Biochemist: The target is the CRISPR system Cms protein Csm2 from Enterococcus italicus: MELAKTKTGEMIDLNFARKVVEENKRVKDNRGRQEIVLFNGLTTSKLRNLLELINHVYTKVYNSDDTTLSEDVRDELEYLKVKFAYESGREPAVRTFIEKTYVDKLVDVVLKKNTKKIFLDYCKYFEALVAYAKFYRMGD

The starting antibody Fv, numbered sequentially along each chain, is: VH: QITLKESGPTLVKPTQTLTLTCTVSGFSLSTSVINWIRQPPGKALEWLGVIWENGKKNYNAAFMSRLTITKDNSKNQVVLTMNNMDPVDTATYYCARIDLENMIIALAYWGQGTLVTVSS VL: DIQMTQSPSSLSASVGDRVTITCKASQDVFLLLAWYQQKPGKAPKLLIYDASSRATGVPDRFSGSGYGTDFTFTISSLQPEDIATYFCQQLFDVPFTFGQGTKLEIK

Folding the sequences together gives this model.
Amino acid sequence: MELAKTKTGEMIDLNFARKVVEENKRVKDNRGRQEIVLFNGLTTSKLRNLLELINHVYTKVYNSDDTTLSEDVRDELEYLKVKFAYESGREPAVRTFIEKTYVDKLVDVVLKKNTKKIFLDYCKYFEALVAYAKFYRMGD
Amino acid sequence: QITLKESGPTLVKPTQTLTLTCTVSGFSLSTSVINWIRQPPGKALEWLGVIWENGKKNYNAAFMSRLTITKDNSKNQVVLTMNNMDPVDTATYYCARIDLENMIIALAYWGQGTLVTVSS
Amino acid sequence: DIQMTQSPSSLSASVGDRVTITCKASQDVFLLLAWYQQKPGKAPKLLIYDASSRATGVPDRFSGSGYGTDFTFTISSLQPEDIATYFCQQLFDVPFTFGQGTKLEIK
């Protein structure tokens, strides 16, 4: 999986997904109890909500035999960017997550390359972020 | 070189308490995730529990009432204590490390294991 | 608890054969799935992590694939030294459960 490069030339792949979640993990003292905070306060519930925005489009593409994206799917991906911007405006933690993980900018890469493979790789990247975030919170 | 080694008694009588020590070297326990696993002879691997880098623990619910995992970072030791041993607890006991330093979410390093026999 | 079901429980194959072992999770474990090799009298050895990534020093004939609930482990050309029991393990949620194992023998 090779989606794009960061501003510093780092490949956005599954290793980057692990690294960016781990780098945005902090320990916070709450009345003497150590708690793990991801992305300045991103909750598991909010992370699942973001994943659900993608799942709708995923089902359409996964069930398609085409190697390119239909106009309907492309329209949904354009709207997904609007949904990401909306969620970023509502919650600083979501904004941090989107900025650090590039999940909004990667939609533009998917639209530009216009292949089923790149879209499915994007979905796997996003799902990996969710899985790694879940794993790192288990020590809470 | 990264190593883990289990030590403790090889024979325990029913109702006694088992104490096993995992001695580690080549890495810091303060940044490590250590698991305990057992394997009855000829049977599947059975996950017992984990101690996280910050000292928090999770136990397999099947063993939670009689299982304790502790560690001493300065001694490089992780200790498994299992109360009220029974012949069905006869197994090889392993400690194993998840390698978060290389971002490997799996049991990348295992001790050699120690066979514990529970019998009269 | 997440149950991991391996298939088959045992199999016999000839040197040079392609060997396939499957592992099914009772719940979505995403990509957090590992495969281990265990030779008699020895500790397990990590072969595959994150469903498809080979651990350091693991030969190319070993591969893994899958995502979510359905996972496959493949030996592309069986060698005599590959005789072992193979286990999958999910690392998505505690308890980090193992499959029951697949014993691989030479015909």

Structural biologist: Every structure and binding effect we discuss is computed rather than measured.

Biochemist: Light Phe30 rests against target Glu127, Val130 and Ala131. If we introduce light F30M, should we expect improvement?

Structural biologist: No, expect no meaningful change. Methionine touches the same residues, suggesting that another sizeable hydrophobic side chain can replace the ring. The starting design remains the current lead.

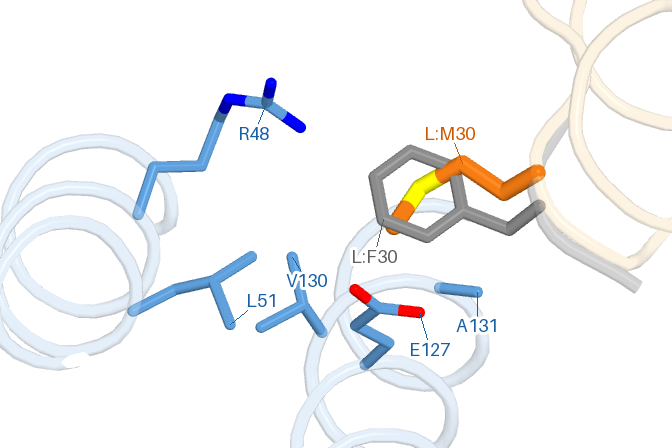
Light F30M, old side chain gray and new orange, with target Glu127, Val130 and Ala131 in blue. These views use one predicted model apiece and draw its polar contacts as dashes; the text follows the consensus of the predictions, so the two can differ.

Biochemist: Heavy Met103 touches target Arg18 and Lys19, light Asp50 bonds to target Arg18 and Tyr132, and light Phe92 meets target Lys134. Does heavy M103Q with light D50I and F92Q reduce affinity?

Structural biologist: Yes, predicted affinity decreases. Heavy Gln103 hydrogen-bonds to target Arg18, but light Ile50 loses aspartate's salt bridge and hydrogen bond, and light Gln92 makes little contact. Either light-chain loss could contribute.

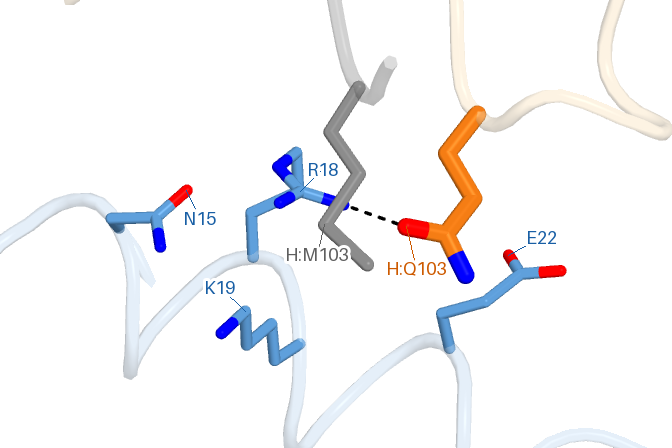
Heavy M103Q with target Arg18, Lys19 and Glu22.

Biochemist: Heavy Lys56 touches target Gly139 and Asp140, heavy Ile105 meets target Tyr132 and Phe135, and light Tyr49 grazes target Arg18. Should I prioritize heavy K56Y and I105V with light Y49W?

Structural biologist: No particular reason; predicted binding is about unchanged. Heavy Val105 keeps both aromatic partners, heavy Tyr56 loses target Asp140, and light Trp49 settles against target Arg18. These small shifts may cancel.

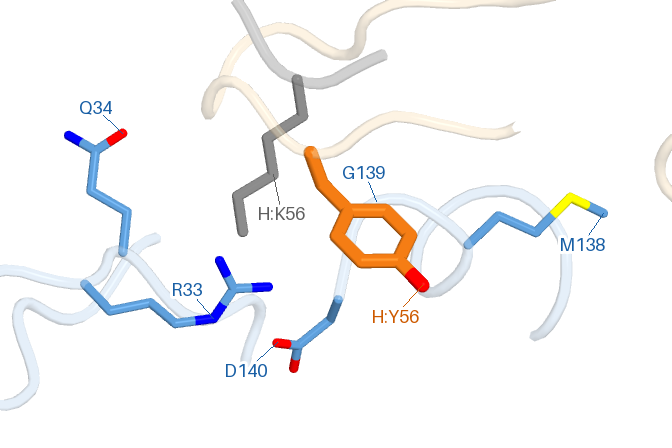
Heavy K56Y with target Met138, Gly139 and Asp140.

Biochemist: Heavy Lys56 meets the target's tail, heavy Leu100 its Phe135 and Tyr136, and light Leu31 its Leu14, Ala128 and Tyr132. Should heavy K56Q and L100M with light L31Y improve things?

Structural biologist: No, expect a large decline. The antibody cannot be placed reliably, so contacts offer no explanation.

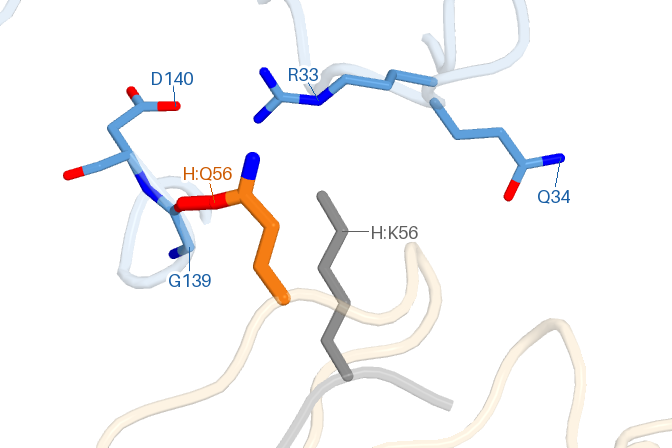
Heavy K56Q with target Gln34, Gly139 and Asp140.

Biochemist: Heavy Trp52 covers target Phe135, Met138 and Gly139, while light Phe30 and Leu31 line the target helix around Ala128. Does heavy W52I with light F30T and L31I weaken binding?

Structural biologist: Yes, modelled affinity drops. Heavy Ile52 keeps only target Met138, light Thr30 loses target Val130, and light Ile31 loses target Ala128. These beta-branched side chains probably cover the surface less well.

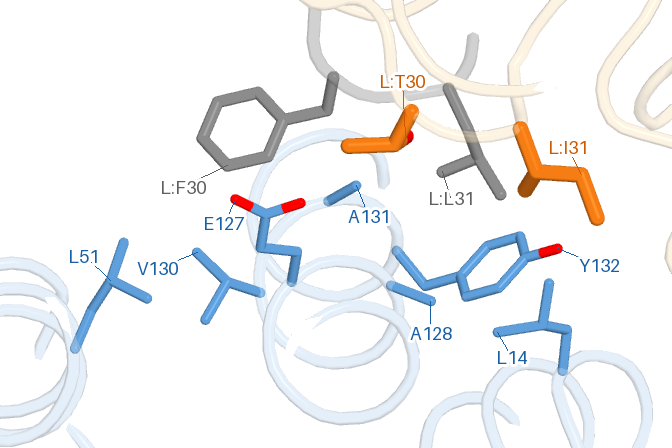
Light L31I and F30T with target Leu14, Glu127, Ala128 and Tyr132.

Biochemist: Heavy Asn54 hydrogen-bonds to target Gly139, heavy Met103 to target Arg18, and light Phe30 touches target Glu127, Val130 and Ala131. Should I prioritize heavy N54S and M103G with light F30Y?

Structural biologist: Yes, predicted binding rises, making this the current lead. Heavy Ser54 keeps its bond, heavy Gly103 only brushes target Arg18, and light Tyr30 loses target Val130. Light Asp50 also loses its salt bridge, so the contacts don't explain the gain.

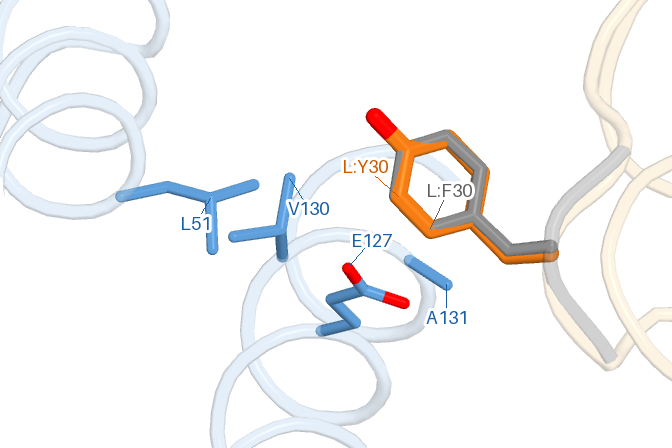
Light F30Y with target Glu127, Val130 and Ala131.

Biochemist: Heavy Glu101 has no steady partner, light Tyr30 touches target Glu127 and Ala131, and light Leu31 meets target Leu14, Ala128 and Tyr132. Should heavy E101S with light Y30F and L31P help?

Structural biologist: Yes, improvement is expected, and all three carry forward. Heavy Ser101 grazes target Glu22, the restored light Phe30 keeps tyrosine's partners, and light Pro31 retains target Ala128 and Tyr132. Heavy Gly103 gains backbone hydrogen bonds to target Arg18 and Glu22, and light Asp50 regains its salt bridge. Removing a negative charge near target Glu22 may help, as may stiffening the light loop with proline.

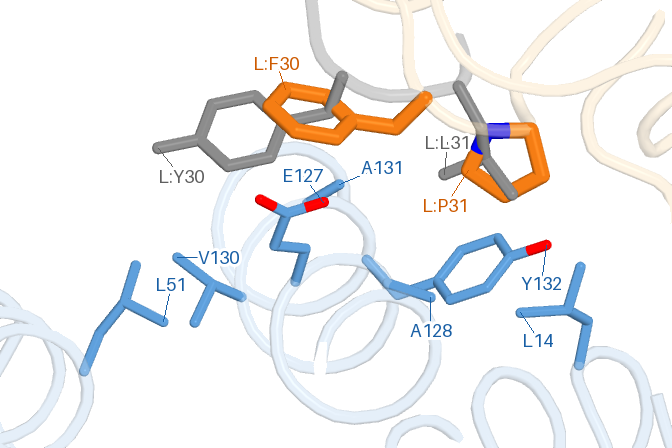
Light L31P and Y30F with target Glu127, Ala128, Ala131 and Tyr132.

Biochemist: Heavy Ser54 bonds to target Gly139, light Leu32 touches target Ala131 and Tyr132, and light Asp50 engages target Arg18 and Tyr132. Does heavy S54T with light L32K and D50M reduce affinity?

Structural biologist: Yes, predicted affinity falls sharply, and no dependable binding arrangement emerges. Putting a charge against a hydrophobic patch while removing aspartate's polar bonds could be responsible.

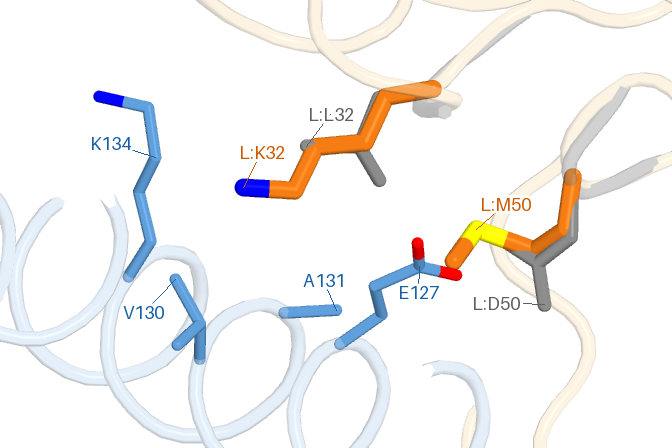
Light L32K and D50M with target Glu127, Ala131 and Lys134, the old binder overlaid on the new pose.

Biochemist: Heavy Leu100, heavy Ile105 and light Phe96 all touch target Phe135 and its neighbours. Should I prioritize heavy L100R and I105K with light F96L?

Structural biologist: No, computed binding falls slightly. Heavy Arg100 and Lys105 keep the aromatic contacts, probably through their long carbon chains, and add polar bonds, including a salt bridge from the lysine to target Glu22. Light Leu96 almost loses contact, which may offset those gains.

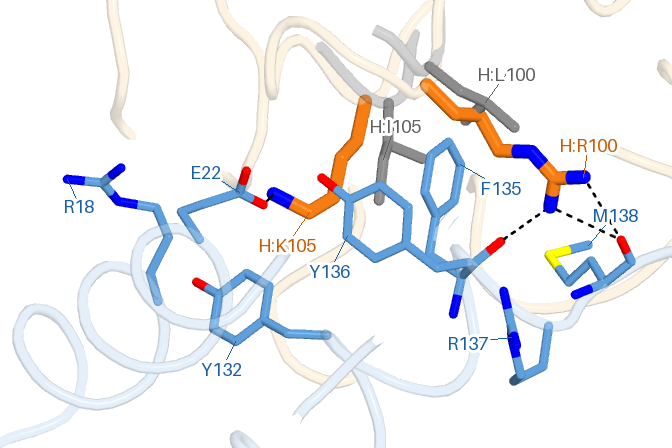
Heavy L100R and I105K with target Glu22, Phe135 and Tyr136, the old binder overlaid on the new pose.

Biochemist: Heavy Gly103 bonds to target Arg18 and Glu22, heavy Ile105 touches target Tyr132, Phe135 and Tyr136, and light Phe96 meets target Phe135 and Met138. Should heavy G103F and I105F with light F96W improve binding?

Structural biologist: No, expect a steep decline. Both new phenylalanines add contacts around target Arg18, and light Trp96 keeps its position's partners, but light Pro31 loses target Tyr132. The contacts hardly explain the drop; extra bulk may strain the fit.

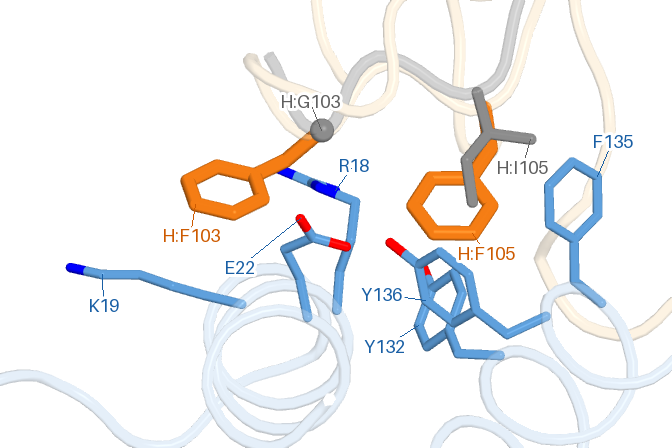
Heavy I105F and G103F with target Arg18, Glu22, Tyr132 and Phe135.

Biochemist: Heavy Lys56 bonds to the backbone of target Met138 and Asp140, light Phe30 touches target Glu127 and Ala131, and light Leu91 skims target Phe135. Does heavy K56L with light F30I and L91I cost affinity?

Structural biologist: Yes, a large loss is predicted. Light Ile91 reaches target Phe135, but light Ile30 keeps only target Glu127. The heavy Leu56 side chain cannot hydrogen-bond, which may loosen the hold on the target's tail.

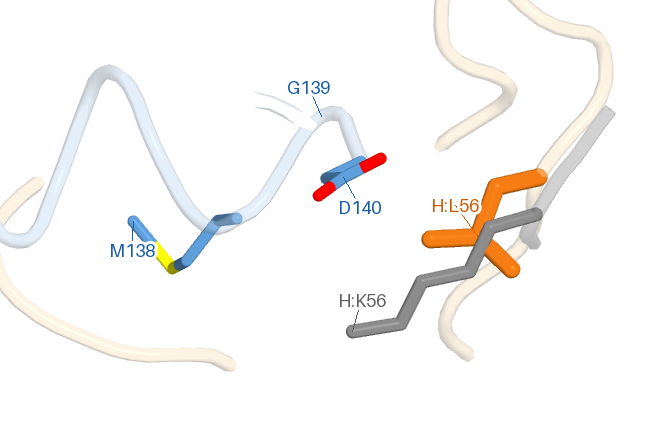
Heavy K56L with target Met138, Gly139 and Asp140.

Biochemist: Light Ala51 makes no consistent target contact. Is light A51I worth prioritizing?

Structural biologist: Yes, predicted binding rises slightly, and it joins the current lead. Isoleucine has no steady partner either, but light Phe30 shifts from target Ala131 to Lys124 and Ala128, and light Pro31 reaches target Leu14. It may act by repositioning that neighbouring loop.

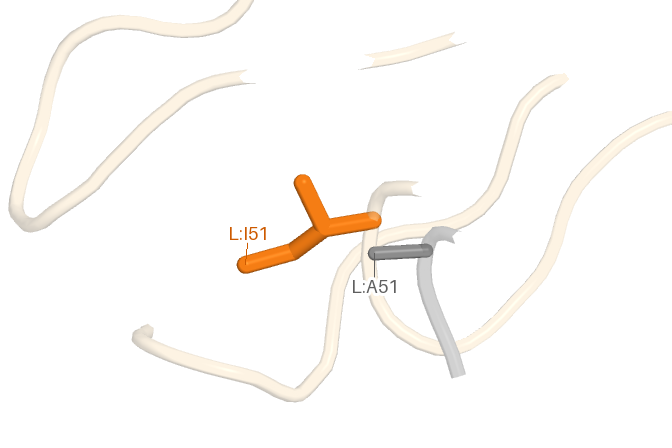
Light A51I, with no target residue close enough to draw.

Biochemist: Heavy Lys56 bonds to the target's tail, heavy Ile105 touches its Arg18, Tyr132 and Phe135, and light Asp93 pairs with its Lys134. Should we expect gains from heavy K56W and I105F with light D93E?

Structural biologist: No, expect a large decline. Light Glu93 keeps the salt bridge, heavy Trp56 loses the hydrogen bond to target Asp140, and heavy Phe105 trades target Arg18 for Tyr136. Both designs with heavy Phe105 fare badly, suggesting crowding, though neither isolates it.

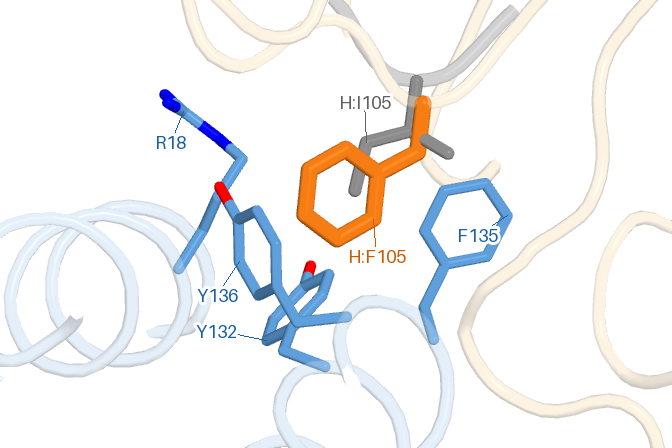
Heavy I105F with target Arg18, Tyr132, Phe135 and Tyr136.

Biochemist: Light Phe92 lies against target Ala131 and Lys134, its backbone bonding to the latter. Does light F92W reduce affinity?

Structural biologist: No, modelled affinity holds steady. Tryptophan preserves those interactions, so its larger ring apparently adds little. The current lead stays.

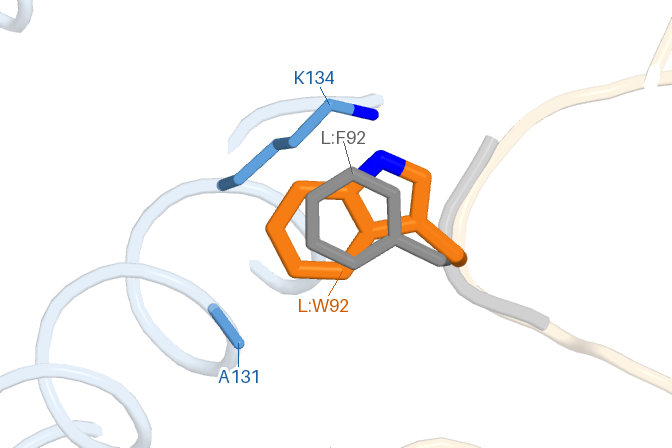
Light F92W with target Ala131 and Lys134.

Biochemist: Light Phe30 now covers target Lys124, Glu127 and Ala128. Should I prioritize light F30N?

Structural biologist: No, predicted binding falls. Asparagine only skims the helix, and light Tyr67 loses its packing against target Glu127. This lone substitution suggests that hydrophobic bulk matters here.

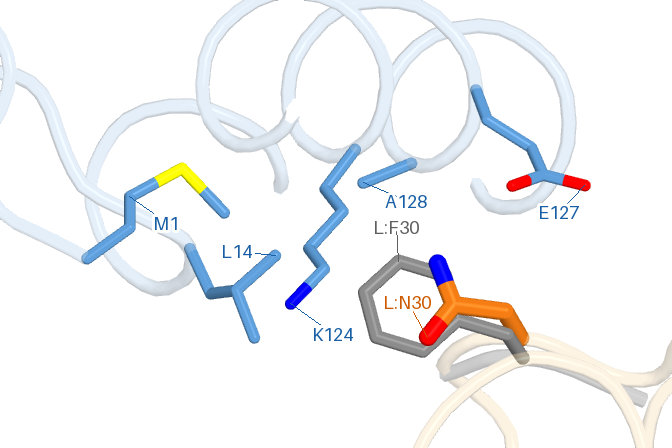
Light F30N with target Lys124, Glu127 and Ala128.

Biochemist: Heavy Trp52 covers target Phe135, Met138 and Gly139. Light Asp28 sits near the similarly charged target Glu127, which light Phe30 touches. Should heavy W52V with light D28K and F30H improve binding?

Structural biologist: No, expect a decline. Light Lys28 forms a salt bridge with target Glu127, but light His30 keeps only target Lys124, and heavy Val52 only target Met138. Lost packing probably outweighs the new attraction.

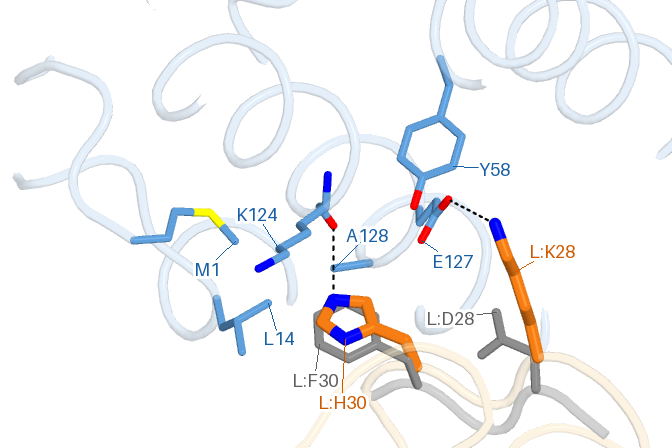
Light F30H and D28K with target Lys124, Glu127 and Ala128.

Biochemist: Does light D28K alone, replacing that aspartate near target Glu127, reduce affinity?

Structural biologist: No, predicted affinity stays about level, and the current lead stands. The salt bridge forms again, but the cost of shedding water may cancel its benefit.

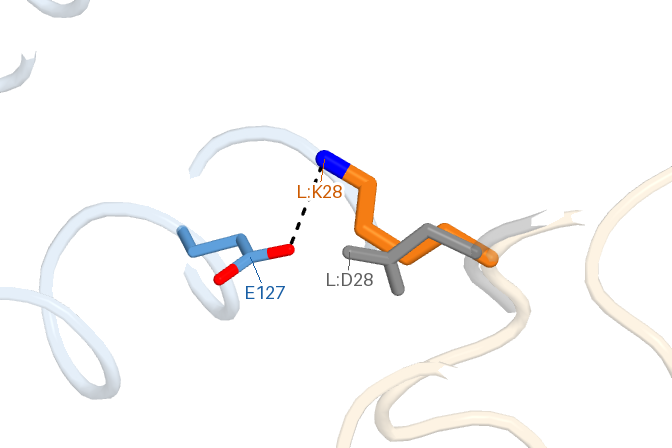
Light D28K with target Glu127.

Biochemist: Which design is best overall?

Structural biologist: The one carrying heavy N54S, E101S and M103G with light L31P and A51I. Its interface is confidently modelled, and it is predicted to bind far better than the start: VH: QITLKESGPTLVKPTQTLTLTCTVSGFSLSTSVINWIRQPPGKALEWLGVIWESGKKNYNAAFMSRLTITKDNSKNQVVLTMNNMDPVDTATYYCARIDLSNGIIALAYWGQGTLVTVSS VL: DIQMTQSPSSLSASVGDRVTITCKASQDVFPLLAWYQQKPGKAPKLLIYDISSRATGVPDRFSGSGYGTDFTFTISSLQPEDIATYFCQQLFDVPFTFGQGTKLEIK

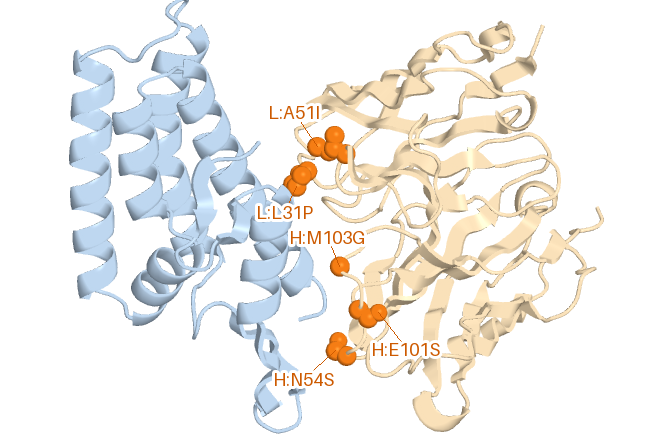
The final complex, target pale blue and binder pale orange, with side chains that differ from the start as orange spheres.

Biochemist: What does this target want from a binder?

Structural biologist: The predictions favor hydrophobic coverage of the target helix from Lys124 to Met138. Heavy Trp52, Ile98, Leu100 and Ile105 surround target Phe135, while light Phe30, Pro31, Leu32, Phe92 and Phe96 extend along the helix. Polar contacts complete the interface: heavy Ser54 and Lys56 bond to the backbone of the target's tail, and light Asp50, Tyr67 and Asp93 engage target Tyr132, Glu127 and Lys134, respectively.

They also favor small residues at heavy 101 and 103, near target Arg18 and Glu22, and slightly favor isoleucine at light 51. Light 30 accepts phenylalanine, methionine or tyrosine, but avoid a small polar residue there. On weaker evidence from combined substitutions, avoid shrinking heavy Trp52, putting phenylalanine at heavy 105 or making light 50 hydrophobic, and treat heavy Lys56 cautiously. An extra salt bridge or a larger ring need not improve predicted binding.